# Editing a nanobody against a euryarchaeal PIN domain protein

Target sequence: METDRLRSNRIAVIFDTNFILSCLKFGISFEDLDLVIEKRFEIFIPSNVIYELKNLDLNNEDSILRNIALKLIDKYKILRLKGNVDTSILSFAEKKRCIVCTNDKKLRHALRKKSIPVIFIRNRKYLELDGIIL

Starting nanobody: QVQLQESGGGLVQAGGSLRLSCAASGTISSFAPMGWYRQAPGKEREFVATILRDGRTIYADSVKGRFTISRDNAKNTVYLQMNSLKPEDTAVYYCAVYDSLYDQRFYWGQGTQVTVSS

In silico complex, binder last:
């Protein structure tokens, strides 16, 4: 048994821009991931997601939520991804074991076609896992 | 409809403490975030602290370590314990809650004055 294999058993969890805002908007804690992920995991925020979040053209109410969200994610590790958010997440997830958190149905469909597990918000209330964590 | 009532403001010497309370009308356990903002004369309203439904807290850098936000779900009340107060903390403090179920908007209290003298 190798020490690196024990550490590498932590699954990377990758957040999409809209997932971050929607969790805050609906009062869903990122700690709720513990309810749907039975394995050890670590949250990563793609750098291009942070850029997109900072630059979204939002109304006054959502801009307040955006500022809280930026403070909330400050404590998580950054995953350096470039270019289009959806494309970069999909490309990364094809090469690395991870779970993607997104409410974007198009991205969810693309990820699931490649057997990548997806977590999304159901009924504005709770997180739901689509797929199997291997 | 949500109504918020702040209390606990007042005049205090620098280094002192105050505890703000904000009572929300009705039984609204779905509110997130709940928090405090402040506005000094001639300045824009700024974020102070927020508490999420699960109890996780977020603070502005200027108050971290000095202020503590908490909530009592049974009383629909959020609190702000303010310690080691500085003249720079002088402002009107506003309670705010976000109604995630119905209106998807912030509701604001009327504000309570906090004045910290040197």
């Amino acid at each position: 048994m190798e020490t690196d294999r024990l550490r590498s058993n932590r699954i990377a969890v990758i957040f999409d821009t809209n997932f971050i805002l929607s969790c805050l908007k609906f009062g869903i804690s990122f700690e709720d991931l513990d309810l749907v992920i039975e394995k050890r995991f670590e949250i990563f925020i793609p750098s291009n997601v942070i850029y997109e979040l900072k630059n979204l053209d939002l109304n006054n109410e959502d801009s307040i939520l955006r500022n809280i969200a930026l403070k909330l994610i400050d404590k998580y590790k950054i995953l350096r991804l470039k270019g289009n958010v959806d494309t970069s997440i999909l490309s990364f997830a094809e090469k690395k074991r991870c779970i993607v958190c997104t409410n974007d149905k198009k991205l969810r469909h693309a990820l699931r076609k490649k057997s990548i597990p997806v977590i999304f918000i159901r009924n504005r209330k709770y997180l739901e896992l689509d797929g199997i964590i291997l | 409809q949500v109504q918020l009532q702040e209390s606990g403001g007042g005049l205090v010497q620098a280094g002192g403490s105050l505890r703000l309370s904000c009572a929300a009308s009705g039984t609204i356990s779905s509110f997130a975030p709940m928090g405090w903002y402040r506005q000094a004369p001639g300045k824009e309203r700024e974020f102070v602290a927020t508490i999420l439904r699960d109890g996780r807290t977020i603070y502005a850098d200027s108050v971290k370590g000095r202020f503590t936000i908490s909530r009592d779900n049974a009383k629909n009340t959020v609190y702000l314990q303010m310690n080691s107060l500085k003249p720079e903390d002088t402002a009107v403090y506003y309670c705010a809650v976000y109604d995630s179920l119905y209106d998807q908007r912030f509701y604001w209290g009327q504000g309570t004055q906090v004045t910290v003298s040197s």

The target was a PIN domain-containing protein from Euryarchaeota. Its site comprised two stretches, Leu24 to Asp32 and Glu61 to Tyr76, mixing hydrophobic and charged side chains. The nanobody's CDR2 lay across the target's Gly27 to Ser29 loop and reached Lys71 and Leu72, while CDR3 met target Lys25, Phe26, Glu61, Ile64 and Leu65. Numbering is sequential along each chain, with no antibody scheme applied.

All structures and binding outcomes here were computed, and none was measured. At each step a script edited the parent, meaning the best nanobody so far.

## CDR3 near target Phe26

Step 1. In this binder, L101E was predicted to leave binding about the same. Binder Leu101 had only grazed target Arg124, and the glutamate just brushed target Lys125, suggesting a peripheral position. Binder Arg53 also stopped resting against target Gly27. The edit was not kept.

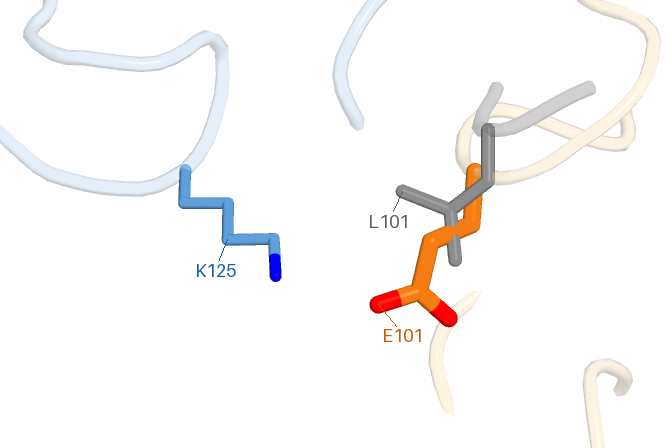
L101E near target Lys125, with the old side chain in gray, the new one in orange and the target in blue. These views use one predicted model apiece and draw its polar contacts as dashes; a bond that most other predictions lack is treated as absent in the text.

Step 2. Consider S100V, which worsened predicted binding and was dropped. Binder Ser100 had sat against target Phe26, but the valine variant could not be placed reliably. A hydrophobic side chain that branches close to the backbone may fit poorly here, though there were no contacts to confirm it.

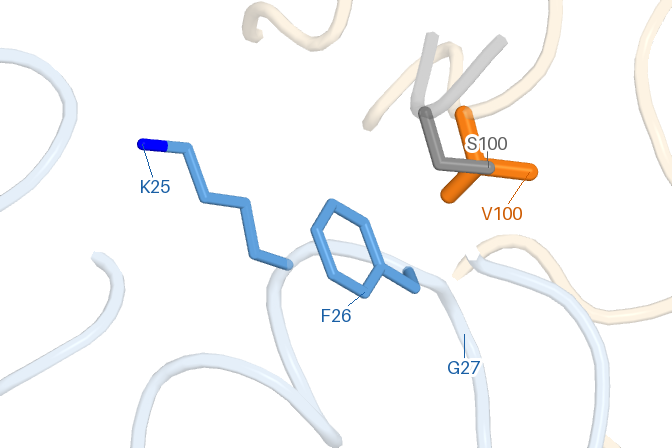
S100V beside target Lys25, Phe26 and Gly27.

## CDR2 along target Lys71 to Tyr76

Step 3. Following I58M, the modelled complex was about equally stable. Binder Ile58 had leaned on target Lys71 and Leu72; methionine kept Lys71 and exchanged Leu72 for Ile68. The pose shifted, bringing binder Pro33 onto target Ile68 but costing binder Asp54 its hydrogen bond to target Ser29. Gains and losses may have cancelled, and the parent stood.

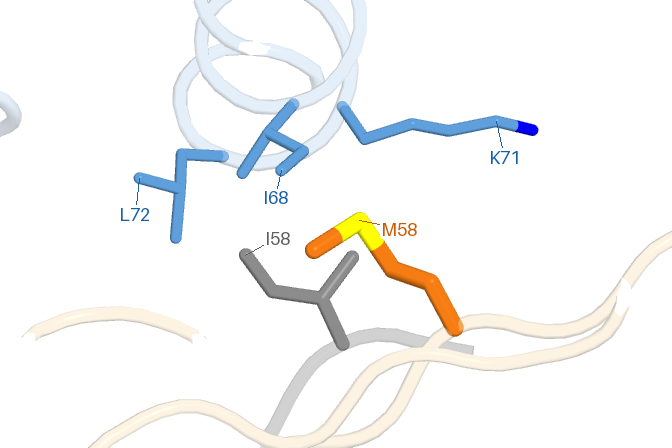
I58M with target Ile68, Lys71 and Leu72.

Step 4. In this binder, R56Y boosted predicted binding. Binder Arg56 had hydrogen-bonded to target Ser29 and Tyr76 and formed a salt bridge with Glu31, but its positive charge sat near target Lys75. Tyrosine lay against target Ser29, Glu31 and Leu72 and hydrogen-bonded to Lys75. Turning a repulsion into a polar contact, with added hydrophobic cover, plausibly outweighed the lost salt bridge. R56Y was carried forward.

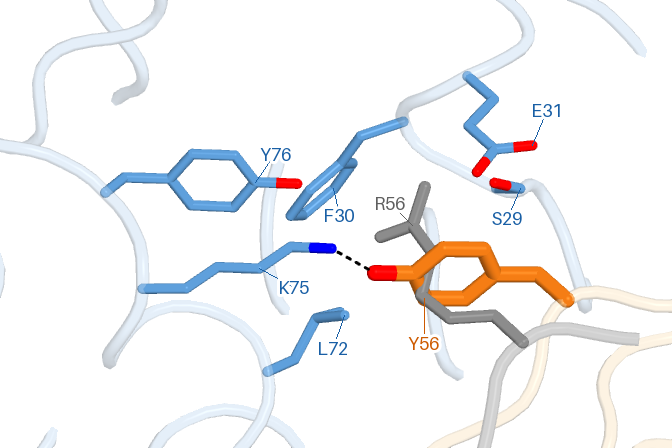
R56Y among target Ser29, Glu31, Leu72, Lys75 and Tyr76.

## Around target Lys25 to Ser29

Step 5. Consider S100Q, which left predicted binding essentially alone. In the new parent, binder Ser100 touched target Phe26 and hydrogen-bonded to the backbone of target Lys25. Glutamine retained only the Phe26 contact, while a shifted pose brought binder Ile58 against target Lys71 and binder Tyr56 against target Lys75, perhaps compensating. Serine stayed.

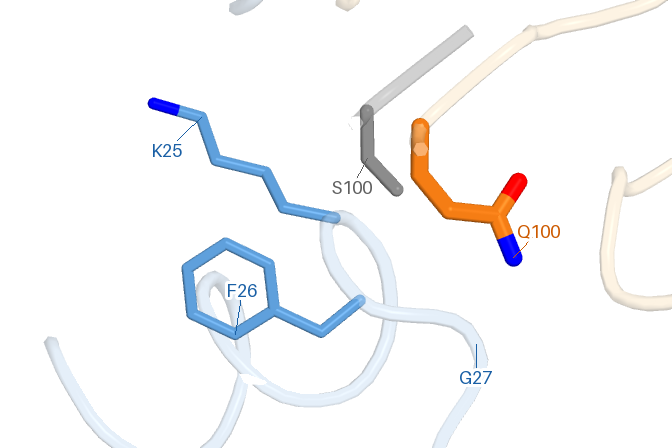
S100Q next to target Lys25, Phe26 and Gly27.

Step 6. Following L52Y, the complex was predicted to be far less stable. Binder Leu52 had nestled against target Gly27 and Ser29, whereas the tyrosine variant gave no dependable pose. The ring may have been too bulky to sit so close to the target loop. The edit was discarded.

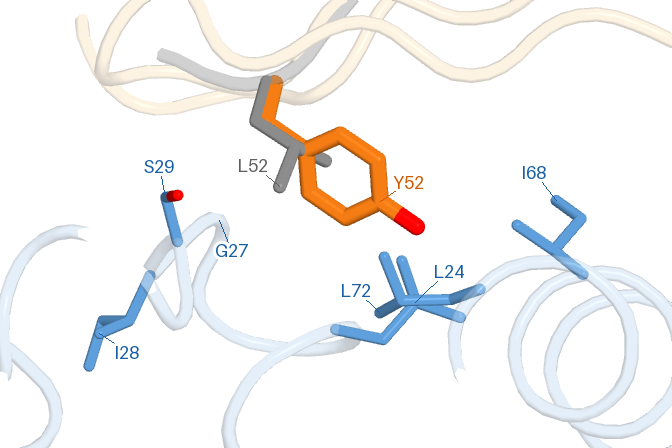
The L52Y variant laid onto the parent's pose, with target Leu24, Gly27, Ser29, Ile68 and Leu72.

Step 7. In this binder, D54Y did not appreciably alter computed binding. The edit removed a negative charge near target Asp32 and laid a ring along target Gly27, Ile28 and Ser29. However, binder Leu52 and Tyr56 both lost touch with target Ser29, so the ring may simply have taken over contact from its neighbours. The parent kept Asp54.

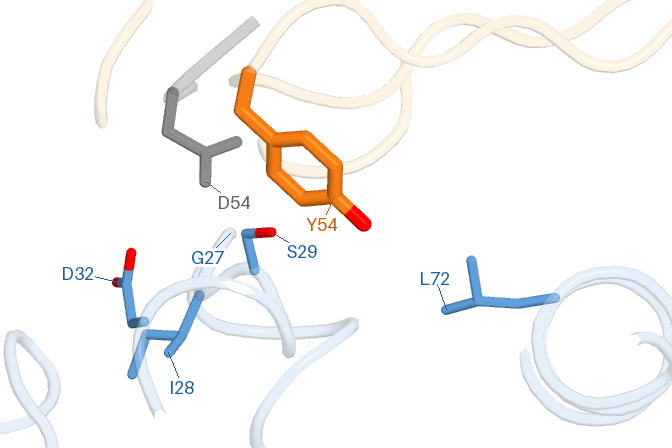
D54Y with target Gly27, Ile28, Ser29 and Asp32.

## CDR1 and the contact with target Lys75

Step 8. Consider I28V, which improved predicted binding. Neither isoleucine nor valine at this CDR1 position held a steady contact with the target. Elsewhere, binder Leu52 traded target Ser29 for Leu24 and Leu72, and binder Asp54 was no longer close to target Asp32. Any effect was presumably indirect, and the contacts did not establish a cause. The parent became I28V+R56Y.

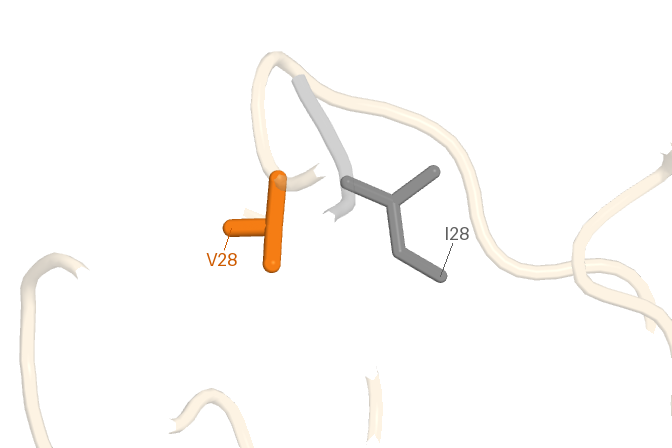
I28V in the binder, with no target residue near enough to be drawn.

Step 9. Following Y56D, the modelled complex was about as stable as the parent's. Binder Tyr56 had rested on target Leu72 and Lys75 and hydrogen-bonded to the lysine. Aspartate replaced these contacts with a salt bridge to Lys75, while binder Arg53 lost its hydrogen bond to the target Phe26 backbone. The charge pair apparently made up for the missing ring, but the edit was not kept.

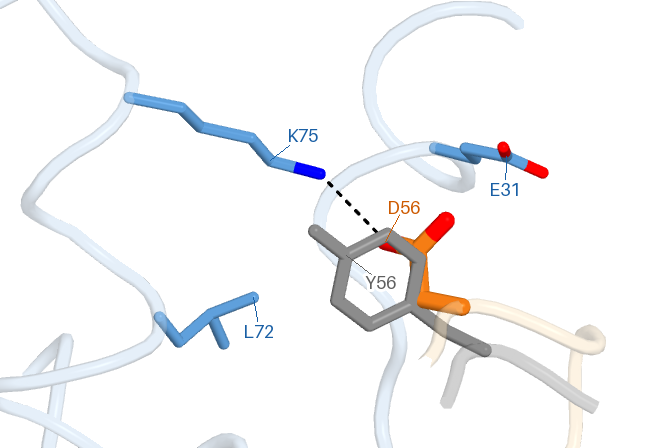
Y56D near target Glu31, Leu72 and Lys75.

Step 10. In this binder, P33L strengthened predicted binding. Binder Pro33, in CDR1, had sat on target Leu65, whereas leucine lightly touched target Leu24, Leu65 and Ile68. Binder Ala32 gained contact with target Phe26, and binder Leu52 left target Leu72 for Gly27 and Ser29. Leucine suits such a hydrophobic patch, but its own contacts were faint, so the benefit may have come from its neighbours settling differently. The parent became I28V+P33L+R56Y.

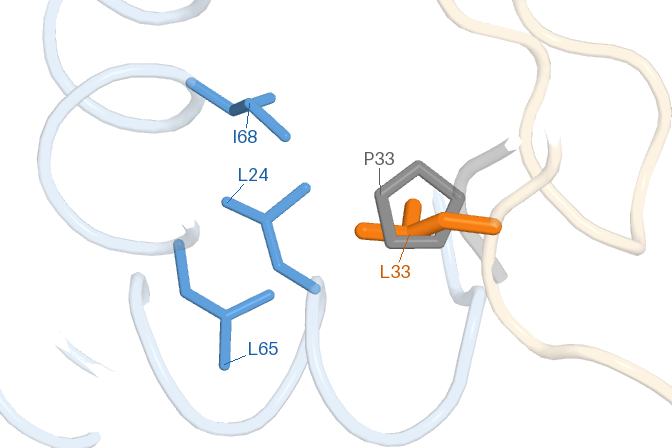
P33L facing target Leu24, Leu65 and Ile68.

Step 11. Consider Y56F, which weakened predicted binding. Binder Tyr56 now lay against target Ser29, Glu31 and Leu72 and hydrogen-bonded to Lys75. Phenylalanine touched target Leu72 and Lys75 but had no hydroxyl to make the bond. Together with the tolerated aspartate, this suggested that a polar partner for the lysine mattered more than a ring. Tyrosine stayed.

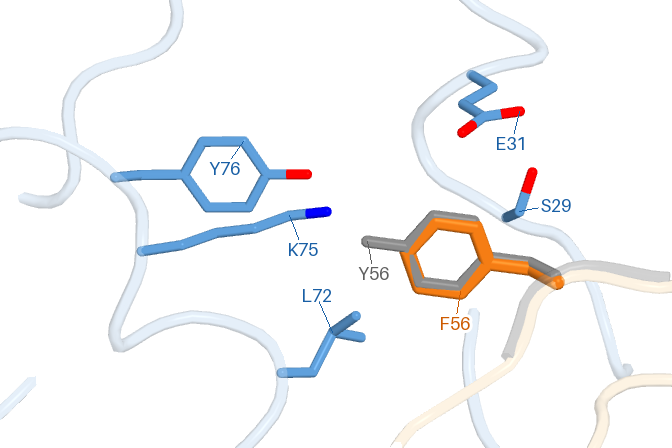
Y56F with target Ser29, Glu31, Leu72 and Lys75.

Step 12. Following Y56R, the computed complex was less stable. The restored arginine hydrogen-bonded to target Tyr76, but gave up the tyrosine's contacts and again placed a positive charge beside target Lys75. Binder Ala32 also came away from target Phe26. This agreed with step 4 in a different background, and the reversion was dropped.

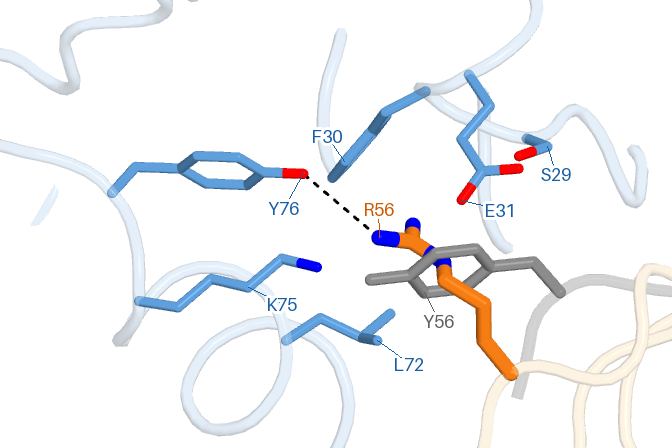
Y56R among target Ser29, Glu31, Leu72, Lys75 and Tyr76.

## CDR2 between the target loop and helix

Step 13. In this binder, D54F reduced predicted binding. In this parent, binder Asp54 hydrogen-bonded to both the backbone and side chain of target Ser29, despite lying near target Asp32. Phenylalanine covered target Gly27, Ile28 and Ser29 but could not replace those bonds, which probably explained the loss. The tolerated tyrosine of step 7 had been tried in a parent that lacked them. Asp54 was retained.

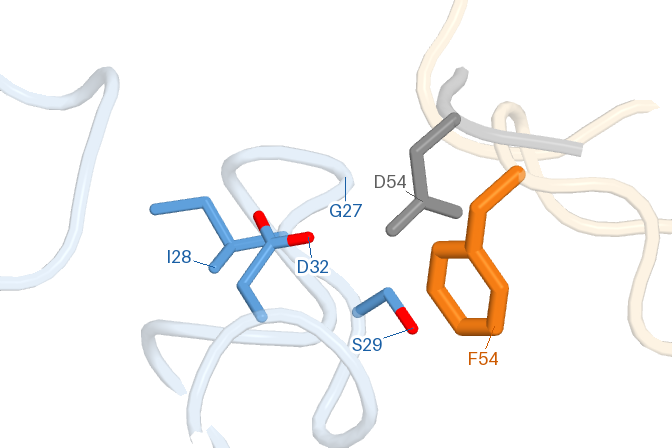
D54F beside target Gly27, Ile28, Ser29 and Asp32.

Step 14. Consider R53L, which made little difference to predicted binding. Binder Arg53 had hydrogen-bonded to the backbone of target Phe26 and rested on Gly27, while leucine only skimmed Gly27. Binder Leu52 moved from the target loop to Leu72. The arginine's hydrogen bond seemed dispensable, though leucine offered no gain and was not adopted.

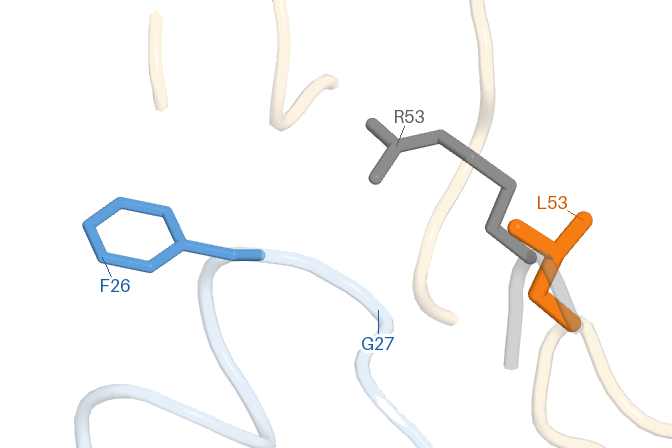
R53L near target Phe26 and Gly27.

Step 15. Following I58E, the complex was predicted to be much less stable. Binder Ile58 had pressed against target Lys71 and Leu72. Glutamate kept Leu72, lost Lys71 and formed a salt bridge with target Lys75, while binder Asp61 paired with target Lys71. These charge pairs probably could not repay the cost of drawing a carboxylate out of water into a hydrophobic contact. The edit was rejected.

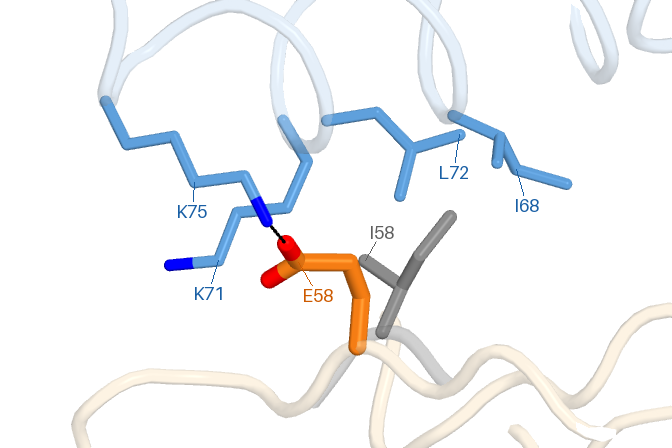
I58E with target Ile68, Lys71, Leu72 and Lys75.

Step 16. In this binder, L52R sharply reduced predicted binding. Binder Leu52 had fitted against target Leu24, Gly27 and Ser29. Arginine hydrogen-bonded to Ser29 and formed a salt bridge with target Glu31, but left Leu24 and Gly27. Binder Ala32 and Arg53 also lost their contacts with target Phe26, and binder Asp54 came near the like charge of target Glu31. As with tyrosine, a larger, more polar side chain seemed to disrupt a close fit. Leucine stayed.

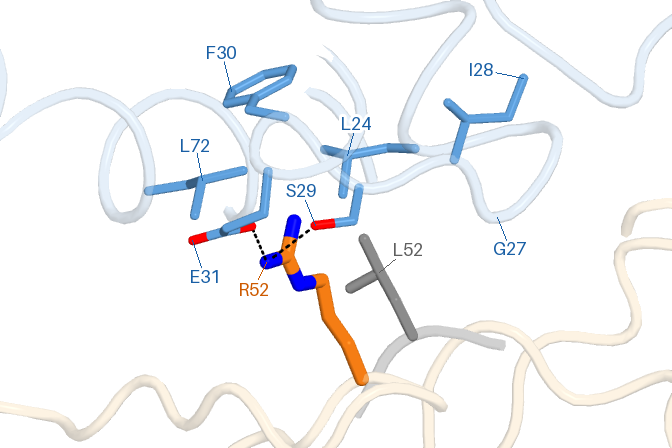
L52R among target Leu24, Gly27, Ser29, Glu31 and Leu72.

Step 17. Consider I58F, which worsened predicted binding. Phenylalanine met target Ile68 in place of the Lys71 and Leu72 that isoleucine had touched, and binder Leu33 gained contact with target Leu65. Hydrophobicity alone appeared insufficient, perhaps because a rigid ring could not follow the target helix as an aliphatic chain did. The parent was unchanged.

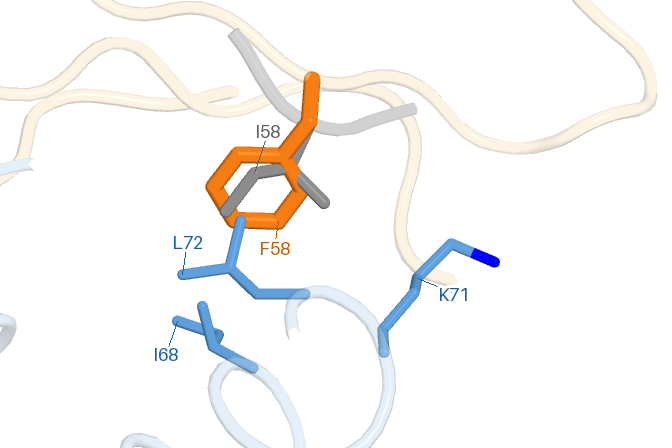
I58F alongside target Ile68, Lys71 and Leu72.

## The whole interface

The best design was I28V+P33L+R56Y. It was predicted to bind far better than the starting nanobody, and its interface was modelled with confidence.

Final nanobody: QVQLQESGGGLVQAGGSLRLSCAASGTVSSFALMGWYRQAPGKEREFVATILRDGYTIYADSVKGRFTISRDNAKNTVYLQMNSLKPEDTAVYYCAVYDSLYDQRFYWGQGTQVTVSS

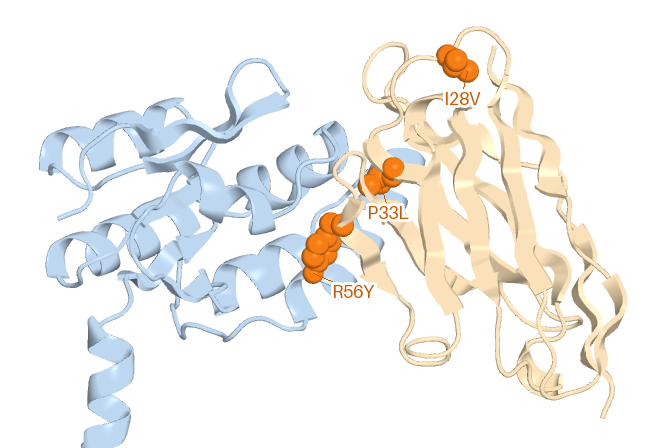
The whole final complex, with the target in pale blue, the binder in pale orange and the side chains changed by I28V+P33L+R56Y as orange spheres.

CDR2 carried much of the modelled interface, spanning the target's Gly27 to Ser29 loop and its Lys71 to Lys75 stretch. In CDR1, binder Ala32 touched target Phe26. In CDR3, binder Tyr98 lay against target Lys25 and Leu65, and binder Ser100 hydrogen-bonded to the target Lys25 backbone. Binder Arg105 and Phe106 met target Glu61, with the phenylalanine also covering target Ile64 and Leu65. Binder Ala32, Tyr98, Arg105 and Phe106 were never edited, so their importance was inferred from contacts alone.

For this target, the predictions favored aliphatic side chains at binder positions 52 and 58: leucine against the target loop, and isoleucine, or equally methionine, against target Lys71. At binder position 56 they favored a polar partner for target Lys75, with tyrosine retained and aspartate comparable. Binder Asp54 was worth keeping where it hydrogen-bonded to target Ser29. In CDR1 they preferred Leu33 near the hydrophobic patch and, for unclear reasons, Val28. Binder position 100 accepted polar serine or glutamine, and positions 53 and 101 tolerated the replacements tried.

The predictions disfavored tyrosine or arginine at binder position 52, glutamate or phenylalanine at 58, arginine or phenylalanine at 56, phenylalanine at 54 and valine at 100. Above all, they favored preserving the close hydrophobic fit at binder positions 52 and 58 over trading it for new salt bridges.